Target, a DUF1801 domain-containing protein from Actinomycetes: MTHHVGSPEVEAYLAALPAPHRETMKAVRATLRGLLPDAQEGISYGAPALLLNGRPVAGYAAFAKHLTYLPHSGSVLAGLAGDLTAYRFSKGSLRFAVDQPLPADLVARLVDARLVELGMSAVSDPGGPGPAPAPSAPAPPGCPPTA

Starting design, a 77-residue minibinder: GKTFKERFKEAKEKYGGDAEAQKKFLKDFLFNGDDDEADAFAEIRMEAVDIAPEEDREELSRFIFNAHKEANKYKSQ

Modelled complex:
């Protein structure tokens, strides 16, 4: 069965982490892969990352006493500060506890903010009409909106 | 003592974007640095890669990744 094959380098990185770091980071990675099924896993700026069209969208790294989410942006974390009151963060890193994965809905907002910044779709299904962002109005060229 | 950010500024002034100097500096932080400065490391690793010559950036990024993995393994044992 064909599925999203992770980068061997990223797999080795995760396998080398101790408990509980490994399971927590694997949870965040799984959330990211679900949000970005078309992204390639790789290494960007020295850390595991998911890349779309060669550009890093999200990354993560482990330290002894905490884990980090890497937004690859100087602006994404500041723009979501109201959602980050429980966390310590800088312009370029968001800390989380070694045994508490970032909530999936928070990761989704972080990814969406970066994708907006890059001018890319947040939807992972480019071939179908799936859960794409809804247009604000169904006003095709030459057809005036009803209200 | 000087902070990691201050030490990076001095290294950058002395060596510019030299990839071998950046490797040595960043590896020292990963093995010997204070966890409280990890946020600075996140920003500094990105700048270090960005100021390196383009032909050196992938190797530097991979070096940092491998050094970080080894530092984590060392510290968890």
């Amino acid at each position: 069965m064909t599925h999203h094959v992770g980068s061997p380098e990223v797999e080795a990185y995760l396998a080398a982490l101790p408990a509980p770091h490994r399971e927590t980071m694997k949870a965040v990675r799984a959330t990211l892969r679900g949000l970005l099924p078309d992204a390639q896993e790789g290494i960007s700026y020295g850390a595991p990352a998911l890349l779309l069209n060669g550009r890093p969208v999200a990354g993560y790294a482990a330290f002894a006493k905490h884990l980090t989410y890497l937004p690859h942006s100087g602006s994404v974390l500041a723009g979501l500060a109201g959602d980050l009151t429980a966390y310590r963060f800088s312009k370029g890193s968001l800390r989380f506890a070694v045994d508490q994965p970032l909530p999936a809905d928070l990761v989704a907002r972080l990814v969406d903010a970066r994708l907006v910044e890059l001018g890319m779709s947040a939807v992972s299904d480019p071939g179908g009409p799936g859960p794409a962002p809804a247009p604000s109005a169904p006003a095709p060229p030459g057809c005036p909106p009803t209200a | 003592g000087k902070t990691f950010k201050e030490r990076f500024k001095e290294a950058k002034e002395k060596y510019g974007g030299d990839a071998e100097a950046q490797k040595k500096f960043l590896k020292d932080f990963l093995f010997n640095g204070d966890d409280d400065e990890a946020d600075a490391f996140a920003e500094i690793r990105m700048e270090a890669v960005d100021i390196a010559p383009e032909e050196d950036r992938e190797e530097l990024s991979r070096f940092i990744f491998n050094a970080h993995k080894e530092a984590n393994k060392y510290k968890s044992q």

The site spanned strands, loops and a helix of the target. Binder helix 3 ran from the target's basic Arg88 and Arg95, past Phe63, to Tyr45. Binder helix 4 lay over target Ile43, Gly46 and Pro48 and along the target helix bearing Glu9 and Tyr13. All structures and binding effects here were computed rather than measured, and may be mistaken. Each step applied one or two swaps to the incumbent, the best design up to that point.

Step 1, Asp39Ser+Glu43Lys, was predicted to bind much worse than the start. In helix 3, binder Asp39 had formed salt bridges with target Arg88 and Arg95 and a hydrogen bond with Ser93, while binder Glu43 grazed the target loop around Lys91. The variant had no reliable pose. Removing acids and adding a lysine probably suited this basic patch poorly.

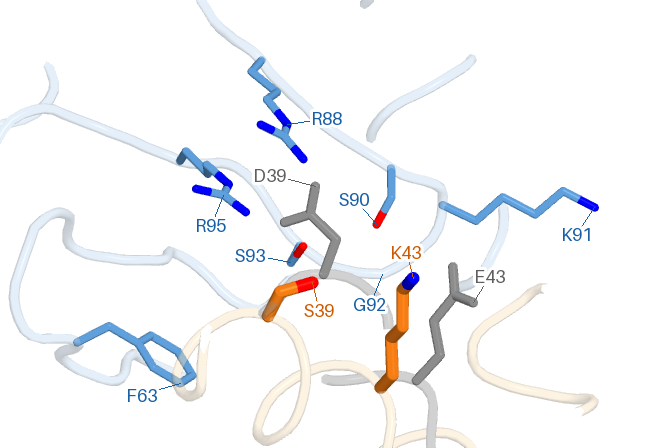
Asp39Ser+Glu43Lys overlaid on the incumbent's pose near target Arg88, Lys91, Ser93 and Arg95, with old side chains gray, new ones orange and target residues blue. The close-ups each come from a single predicted structure, whose polar contacts are dashed; the text follows the consensus of the predictions, so the two can differ.

Step 2 made Ala38Ser, and predicted affinity decreased sharply. The helix 3 alanine had rested against target Phe63. Serine kept that contact and hydrogen-bonded to target His66 and Arg95, but the binder shifted, and the backbone of its Asp35 and Asp36 lost hydrogen bonds to the target arginines. In this setting, the local gain may have cost the neighboring loop its hold.

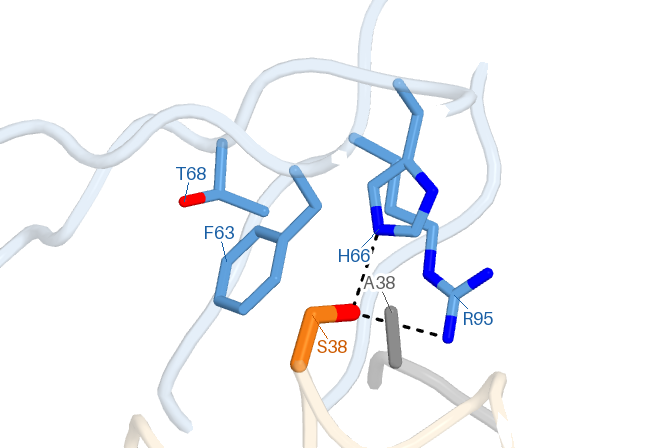
Ala38Ser beside target Phe63, His66, Thr68 and Arg95.

In step 3, Glu43Thr+Asp50Lys came out far behind in the prediction. Binder Glu43 had made little contact, but Asp50, farther along helix 3, had lain against target Tyr45 and hydrogen-bonded to it. Lysine cannot accept a hydrogen bond as a carboxylate does, which may have mattered, though the paired swaps and an uncertain pose left the cause open.

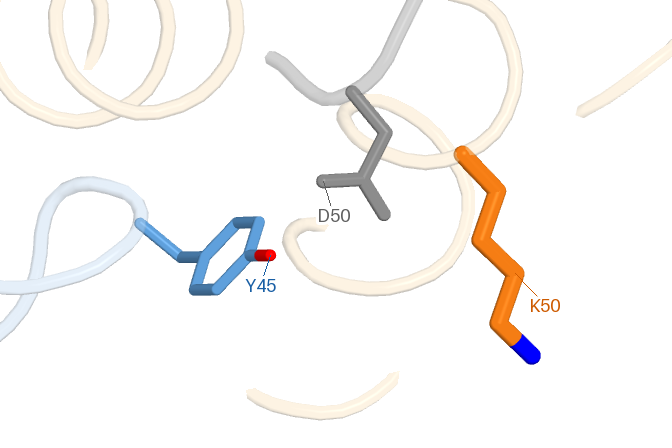
Asp50Lys overlaid on the incumbent's pose, with target Tyr45.

Step 4, Phe41Leu+Arg45Lys, was predicted to diminish binding greatly. Within helix 3, binder Phe41 had met target Phe63, and binder Arg45 had lightly brushed the target around Gly46 and Leu70. Both swaps were conservative, yet the variant could not be placed with confidence. The aromatic ring or the broad guanidinium group may have supplied a fit that its replacement lacked.

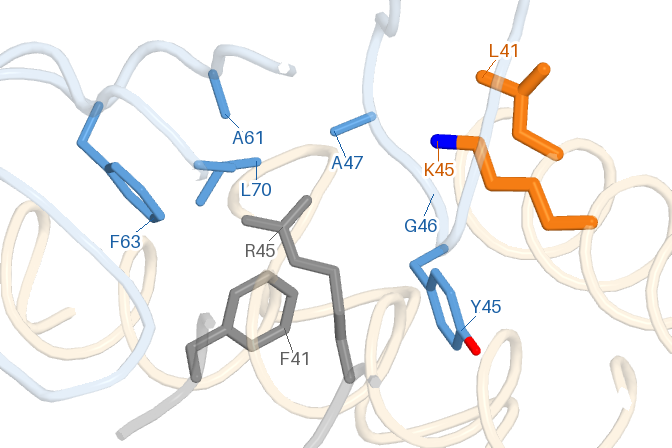
Phe41Leu+Arg45Lys overlaid on the incumbent's pose near target Tyr45, Gly46, Phe63 and Leu70.

With Asp36Phe+Asp39Pro in step 5, the design was predicted to bind far worse. The loop backbone at binder Asp36 and the side chain of Asp39 had both engaged target Arg88 and Arg95. No dependable pose emerged. The swaps removed negative charge facing the arginines, and proline, which lacks a backbone amide hydrogen, may also have disturbed helix 3.

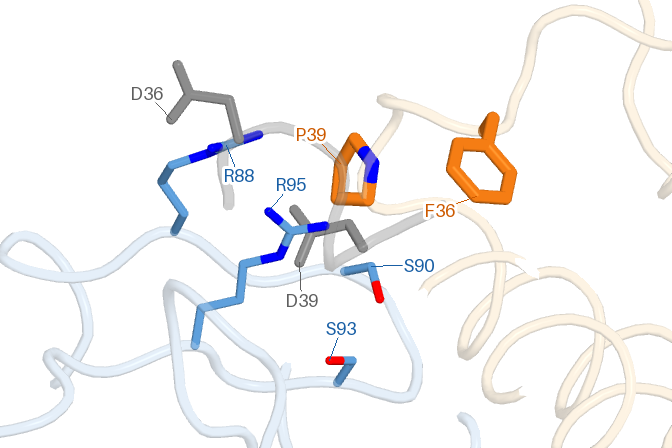
Asp36Phe+Asp39Pro with target Arg88, Ser90, Ser93 and Arg95.

Step 6 tried Asp35Ala+Asp50Asn, with a large decrease in predicted affinity. Binder loop residue Asp35 had hydrogen-bonded to the backbone of target Lys65, whereas alanine held no consistent contact. The binder sat differently, with its Asn50 against target Leu70 and His72 instead of Tyr45. Its new hydrogen bonds there apparently did not make up for the original arrangement.

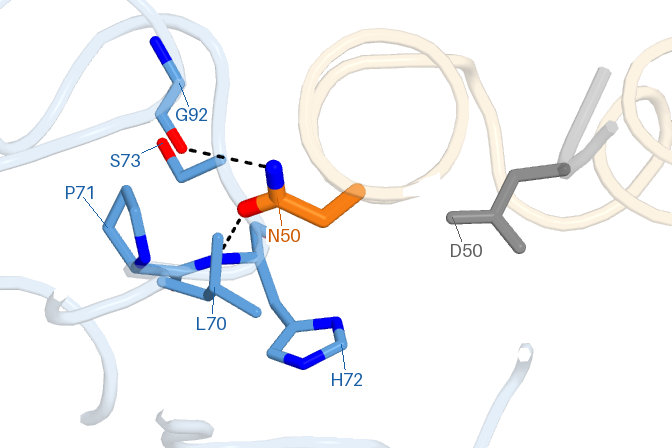
Asp50Asn near target Leu70, His72, Ser73 and Gly92, with the earlier binder overlaid on the new pose.

Step 7 was Phe65Leu, which came out far behind in the prediction. From helix 4, the phenylalanine had nestled among target Glu9, Tyr13, Ile43, Gly46 and Pro48. The variant's placement was uncertain. Leucine is also hydrophobic, so the size and flat shape of the ring probably mattered.

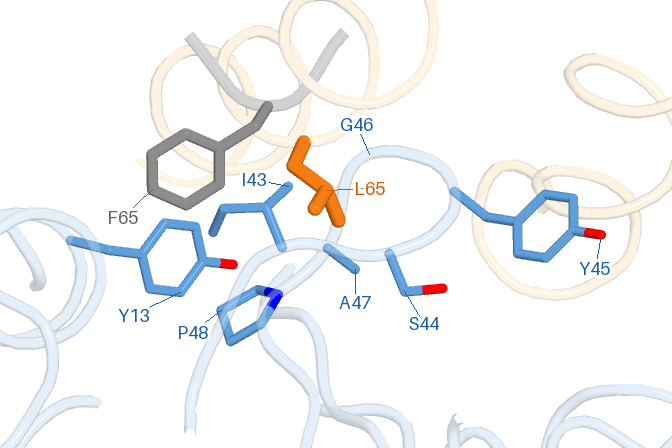
Phe65Leu overlaid on the incumbent's pose among target Tyr13, Ile43, Gly46 and Pro48.

Asp39Glu+Met46Gln, step 8, was predicted to diminish binding severely, leaving the start as the incumbent. Glutamate kept the charge that had faced the target arginines but lengthened its reach. Glutamine put a polar amide where binder Met46, in helix 3, had leaned on target Tyr45. Either could have spoiled the fit, and there was no trustworthy pose to consult.

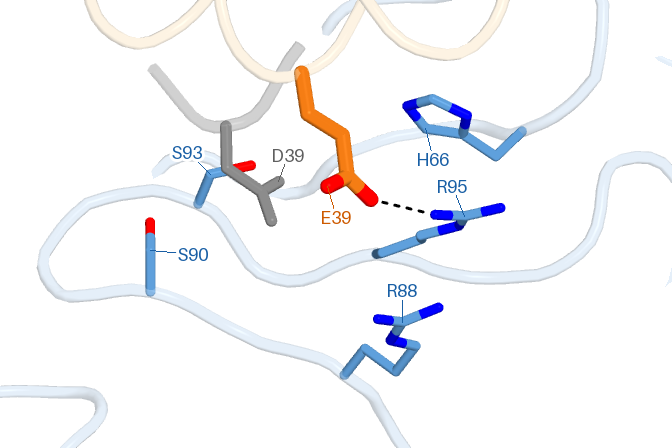
Asp39Glu with target His66, Arg88, Ser90, Ser93 and Arg95.

Step 9, Ala42Asn, was predicted to boost binding greatly. The alanine, in helix 3, had scarcely reached target Leu70, Gly92 and Ser93. Asparagine fitted against target Phe63, Leu70 and Ser93 and hydrogen-bonded to Thr68 and Ser93. It probably filled an underused space while giving those hydroxyl-bearing residues a polar partner. Nearby, binder Asp36 gained salt bridges to target Arg88 and Arg95, although binder Asp39 lost its bridge to Arg88 and binder Asp35 its backbone bond to Arg95. This design became the incumbent.

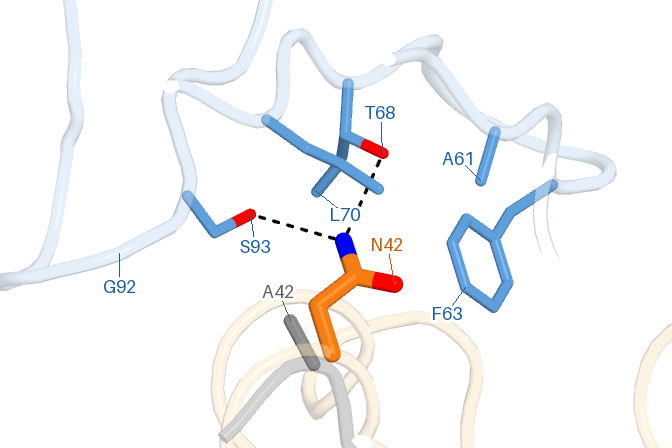
Ala42Asn among target Phe63, Thr68, Leu70 and Ser93.

Step 10 added Ala38Ser+Phe65Leu and came out far behind the new incumbent in the prediction. Binder Ala38 had been touching target Phe63 and His66, and binder Phe65 filled the hollow by target Tyr13 and Ile43. No reliable pose was found. Step 7 made the leucine a likely culprit, but the serine had also fared badly alone.

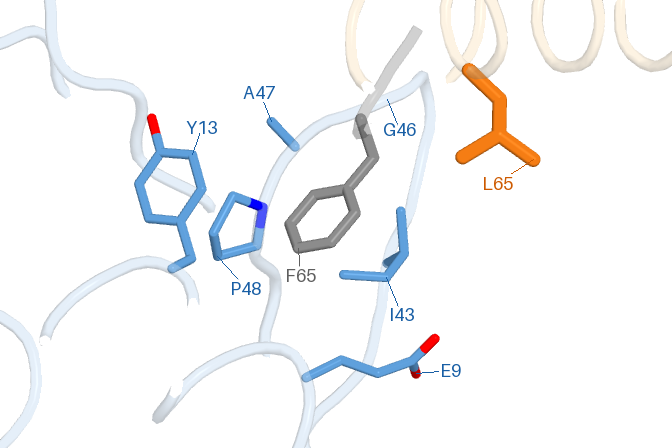
Phe65Leu overlaid on the incumbent's pose near target Glu9, Tyr13, Ile43 and Pro48.

Step 11 made Phe65Leu by itself, and predicted affinity again decreased steeply. Without the ring that had spanned target Tyr13, Ile43, Ala47 and Pro48, the binder had no convincing placement. Its Asn42 evidently could not compensate for this change in helix 4.

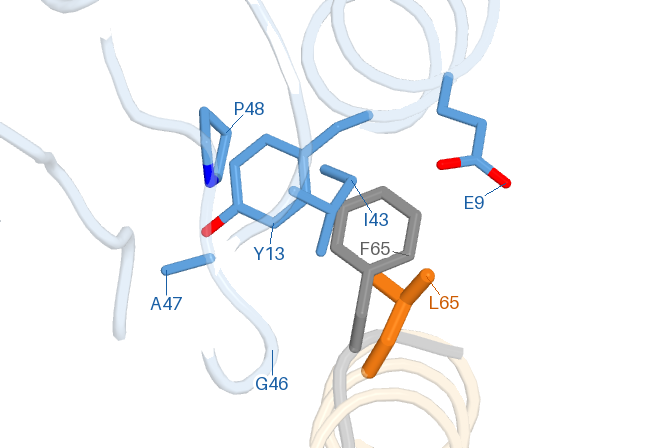
Phe65Leu with target Glu9, Tyr13, Ile43, Gly46, Ala47 and Pro48.

In step 12, Phe65Met was predicted to bind much worse. Methionine is long and flexible, but it too gave no dependable pose. The surface around target Tyr13 and Gly46 seemed to prefer a broad, rigid aromatic face to a hydrophobic chain.

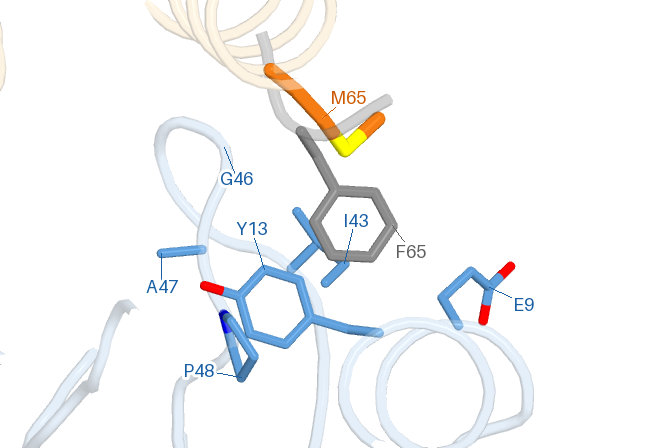
Phe65Met among target Tyr13, Ile43, Gly46 and Pro48.

Step 13, Phe65Leu+His68Gln, was predicted to diminish binding heavily. Binder His68, a turn along helix 4, had touched target Phe63 and hydrogen-bonded to the backbone of target Ala62. The variant's pose was unresolved. Since the leucine alone had already caused a large predicted loss, the glutamine's effect could not be read.

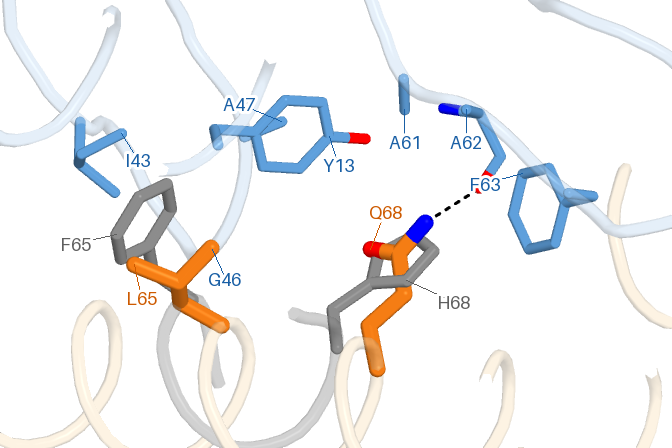
Phe65Leu+His68Gln near target Tyr13, Ile43, Ala62 and Phe63.

Step 14 paired Ala38Ser+Lys69Ile, and the design came out ahead in the prediction. Binder Ser38 kept the contacts with target Phe63 and His66 and added a hydrogen bond to His66. In helix 4, Lys69 had lain against target Tyr13, and isoleucine reached both Tyr13 and Ala12, plausibly a better match for that nonpolar surface. Binder Glu43 gained contact with target Gly92 and binder His68 with target Tyr13, while binder Asp36 lost its salt bridge to target Arg88.

Both swaps joined Asn42 in the incumbent, and neither could be credited alone. Given step 2, the serine may have depended on its new surroundings, or its cost may have been outweighed by the isoleucine.

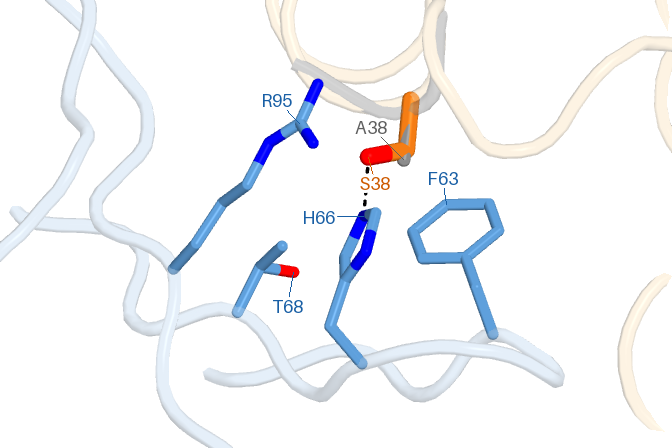
Ala38Ser with target Phe63, His66, Thr68 and Arg95.

Met46Leu+His68Phe followed in step 15, and predicted affinity decreased greatly. Binder Met46 had stretched across target Tyr45, Leu70 and His72, while binder His68 hydrogen-bonded to target Tyr13 and the Ala62 backbone. Phenylalanine could not make those bonds, and branched leucine might not match methionine's reach. With no reliable pose, both explanations remained tentative.

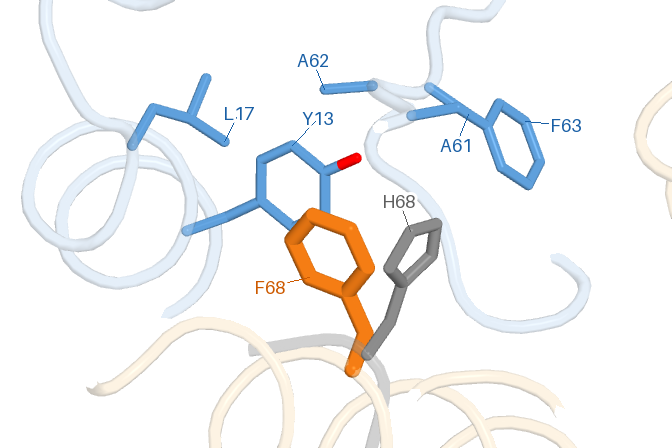
His68Phe near target Tyr13, Leu17, Ala62 and Phe63.

Step 16, Val49Leu+Phe65Tyr, was predicted to bind far worse. In helix 3, leucine kept valine's contact with target Tyr45. Binder Tyr65 gained a hydrogen bond to the backbone of target Glu9 but lost the ring's contacts with Ala47 and Pro48. Binder Glu43 and Met46 also lost their packing against target Gly92 and Leu70, respectively. The added hydroxyl may have displaced the ring, although the larger leucine could have contributed.

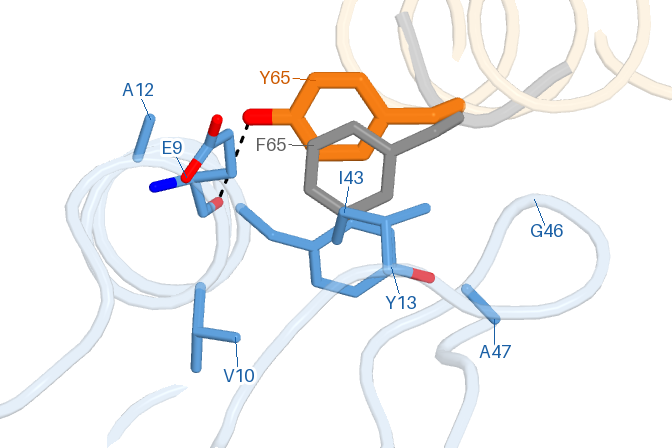
Phe65Tyr among target Glu9, Tyr13, Ile43, Gly46 and Ala47.

In step 17, Asp36Pro+Asp50Leu fell far behind in the prediction. The backbone of binder Asp36 had bonded to target Arg95, and binder Asp50 to target Tyr45. The variant could not be placed reliably. Proline may have constrained the loop unfavorably, and leucine offered the tyrosine no side-chain hydrogen bond.

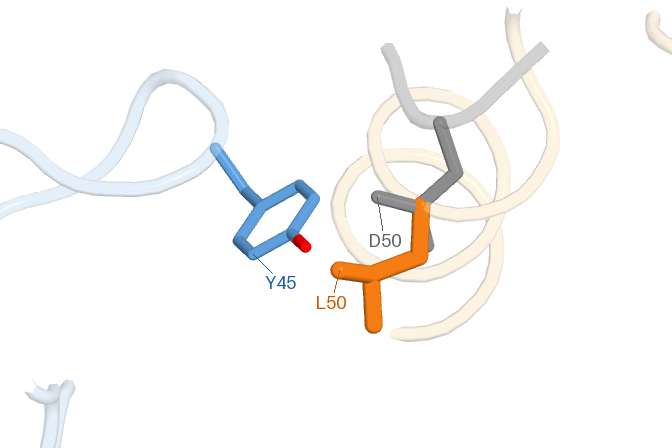
Asp50Leu overlaid on the incumbent's pose beside target Tyr45.

Step 18 made Leu30Ala+Ser38Arg, which was predicted to diminish binding sharply. Binder Leu30, in helix 2, had only grazed target Phe63, but trimming it could have loosened the binder's own fold. Arginine was probably too bulky for the serine's place against target Phe63 and His66, and it would bring positive charge near target Arg95. No credible pose was available to check either idea.

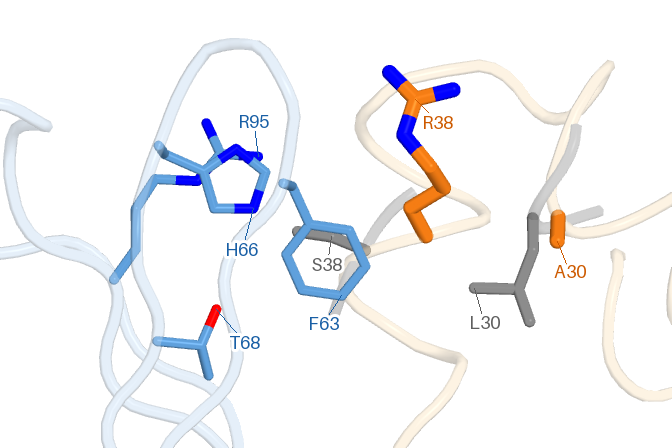
Leu30Ala+Ser38Arg with target Phe63, His66, Thr68 and Arg95.

With Arg62Asn in step 19, predicted affinity decreased by a wide margin. The helix 4 arginine had formed a salt bridge with target Glu9 and lain against Ile43, which the shorter, neutral asparagine hardly reached. Binder Asp39 gained contact with target Ser90, but binder Asp35 and Glu43 lost hydrogen bonds, and Asn42 no longer packed against target Ser93. Arginine's charge and length probably helped seat the wider interface.

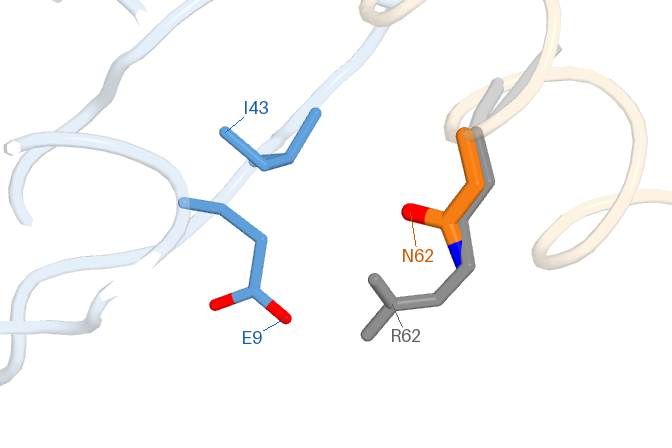
Arg62Asn beside target Glu9 and Ile43.

The best design overall was the incumbent from step 14, carrying Ala38Ser+Ala42Asn+Lys69Ile. It was predicted to bind far better than the start, and its interface was modelled with confidence.

Final design: GKTFKERFKEAKEKYGGDAEAQKKFLKDFLFNGDDDESDAFNEIRMEAVDIAPEEDREELSRFIFNAHIEANKYKSQ

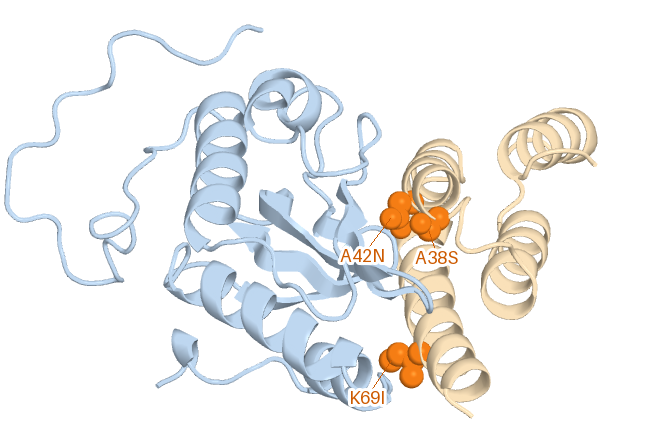
The whole final complex, with the target pale blue, the binder pale orange and side chains that differ from the start as orange spheres.

Along binder helix 3, the predictions favored asparagine at 42, reaching target Thr68 and Ser93. This was the only gain traced to a single swap. They also favored keeping the binder's aspartates at 35, 36 and 39, by target Lys65 and the arginine patch, along with Phe41 against target Phe63 and Met46, Val49 and Asp50 around target Tyr45. Those positions were changed only in pairs, so their individual importance was less certain. Binder position 38 appeared to need a small side chain, with serine favored only alongside Asn42 and Ile69.

On binder helix 4, the clearest preferences were phenylalanine at 65, in the hollow by target Tyr13, Ile43 and Pro48, and arginine at 62, opposite target Glu9. The favored design also had a hydrogen-bonding histidine at 68 and a hydrophobic isoleucine at 69. The predictions argued against leucine or methionine at 65, stripping acids from beside the target arginines, and combinations that put proline at 36 or 39 or bulk at 38. They also disfavored new hydrogen bonds that came at the price of the existing pose or packing.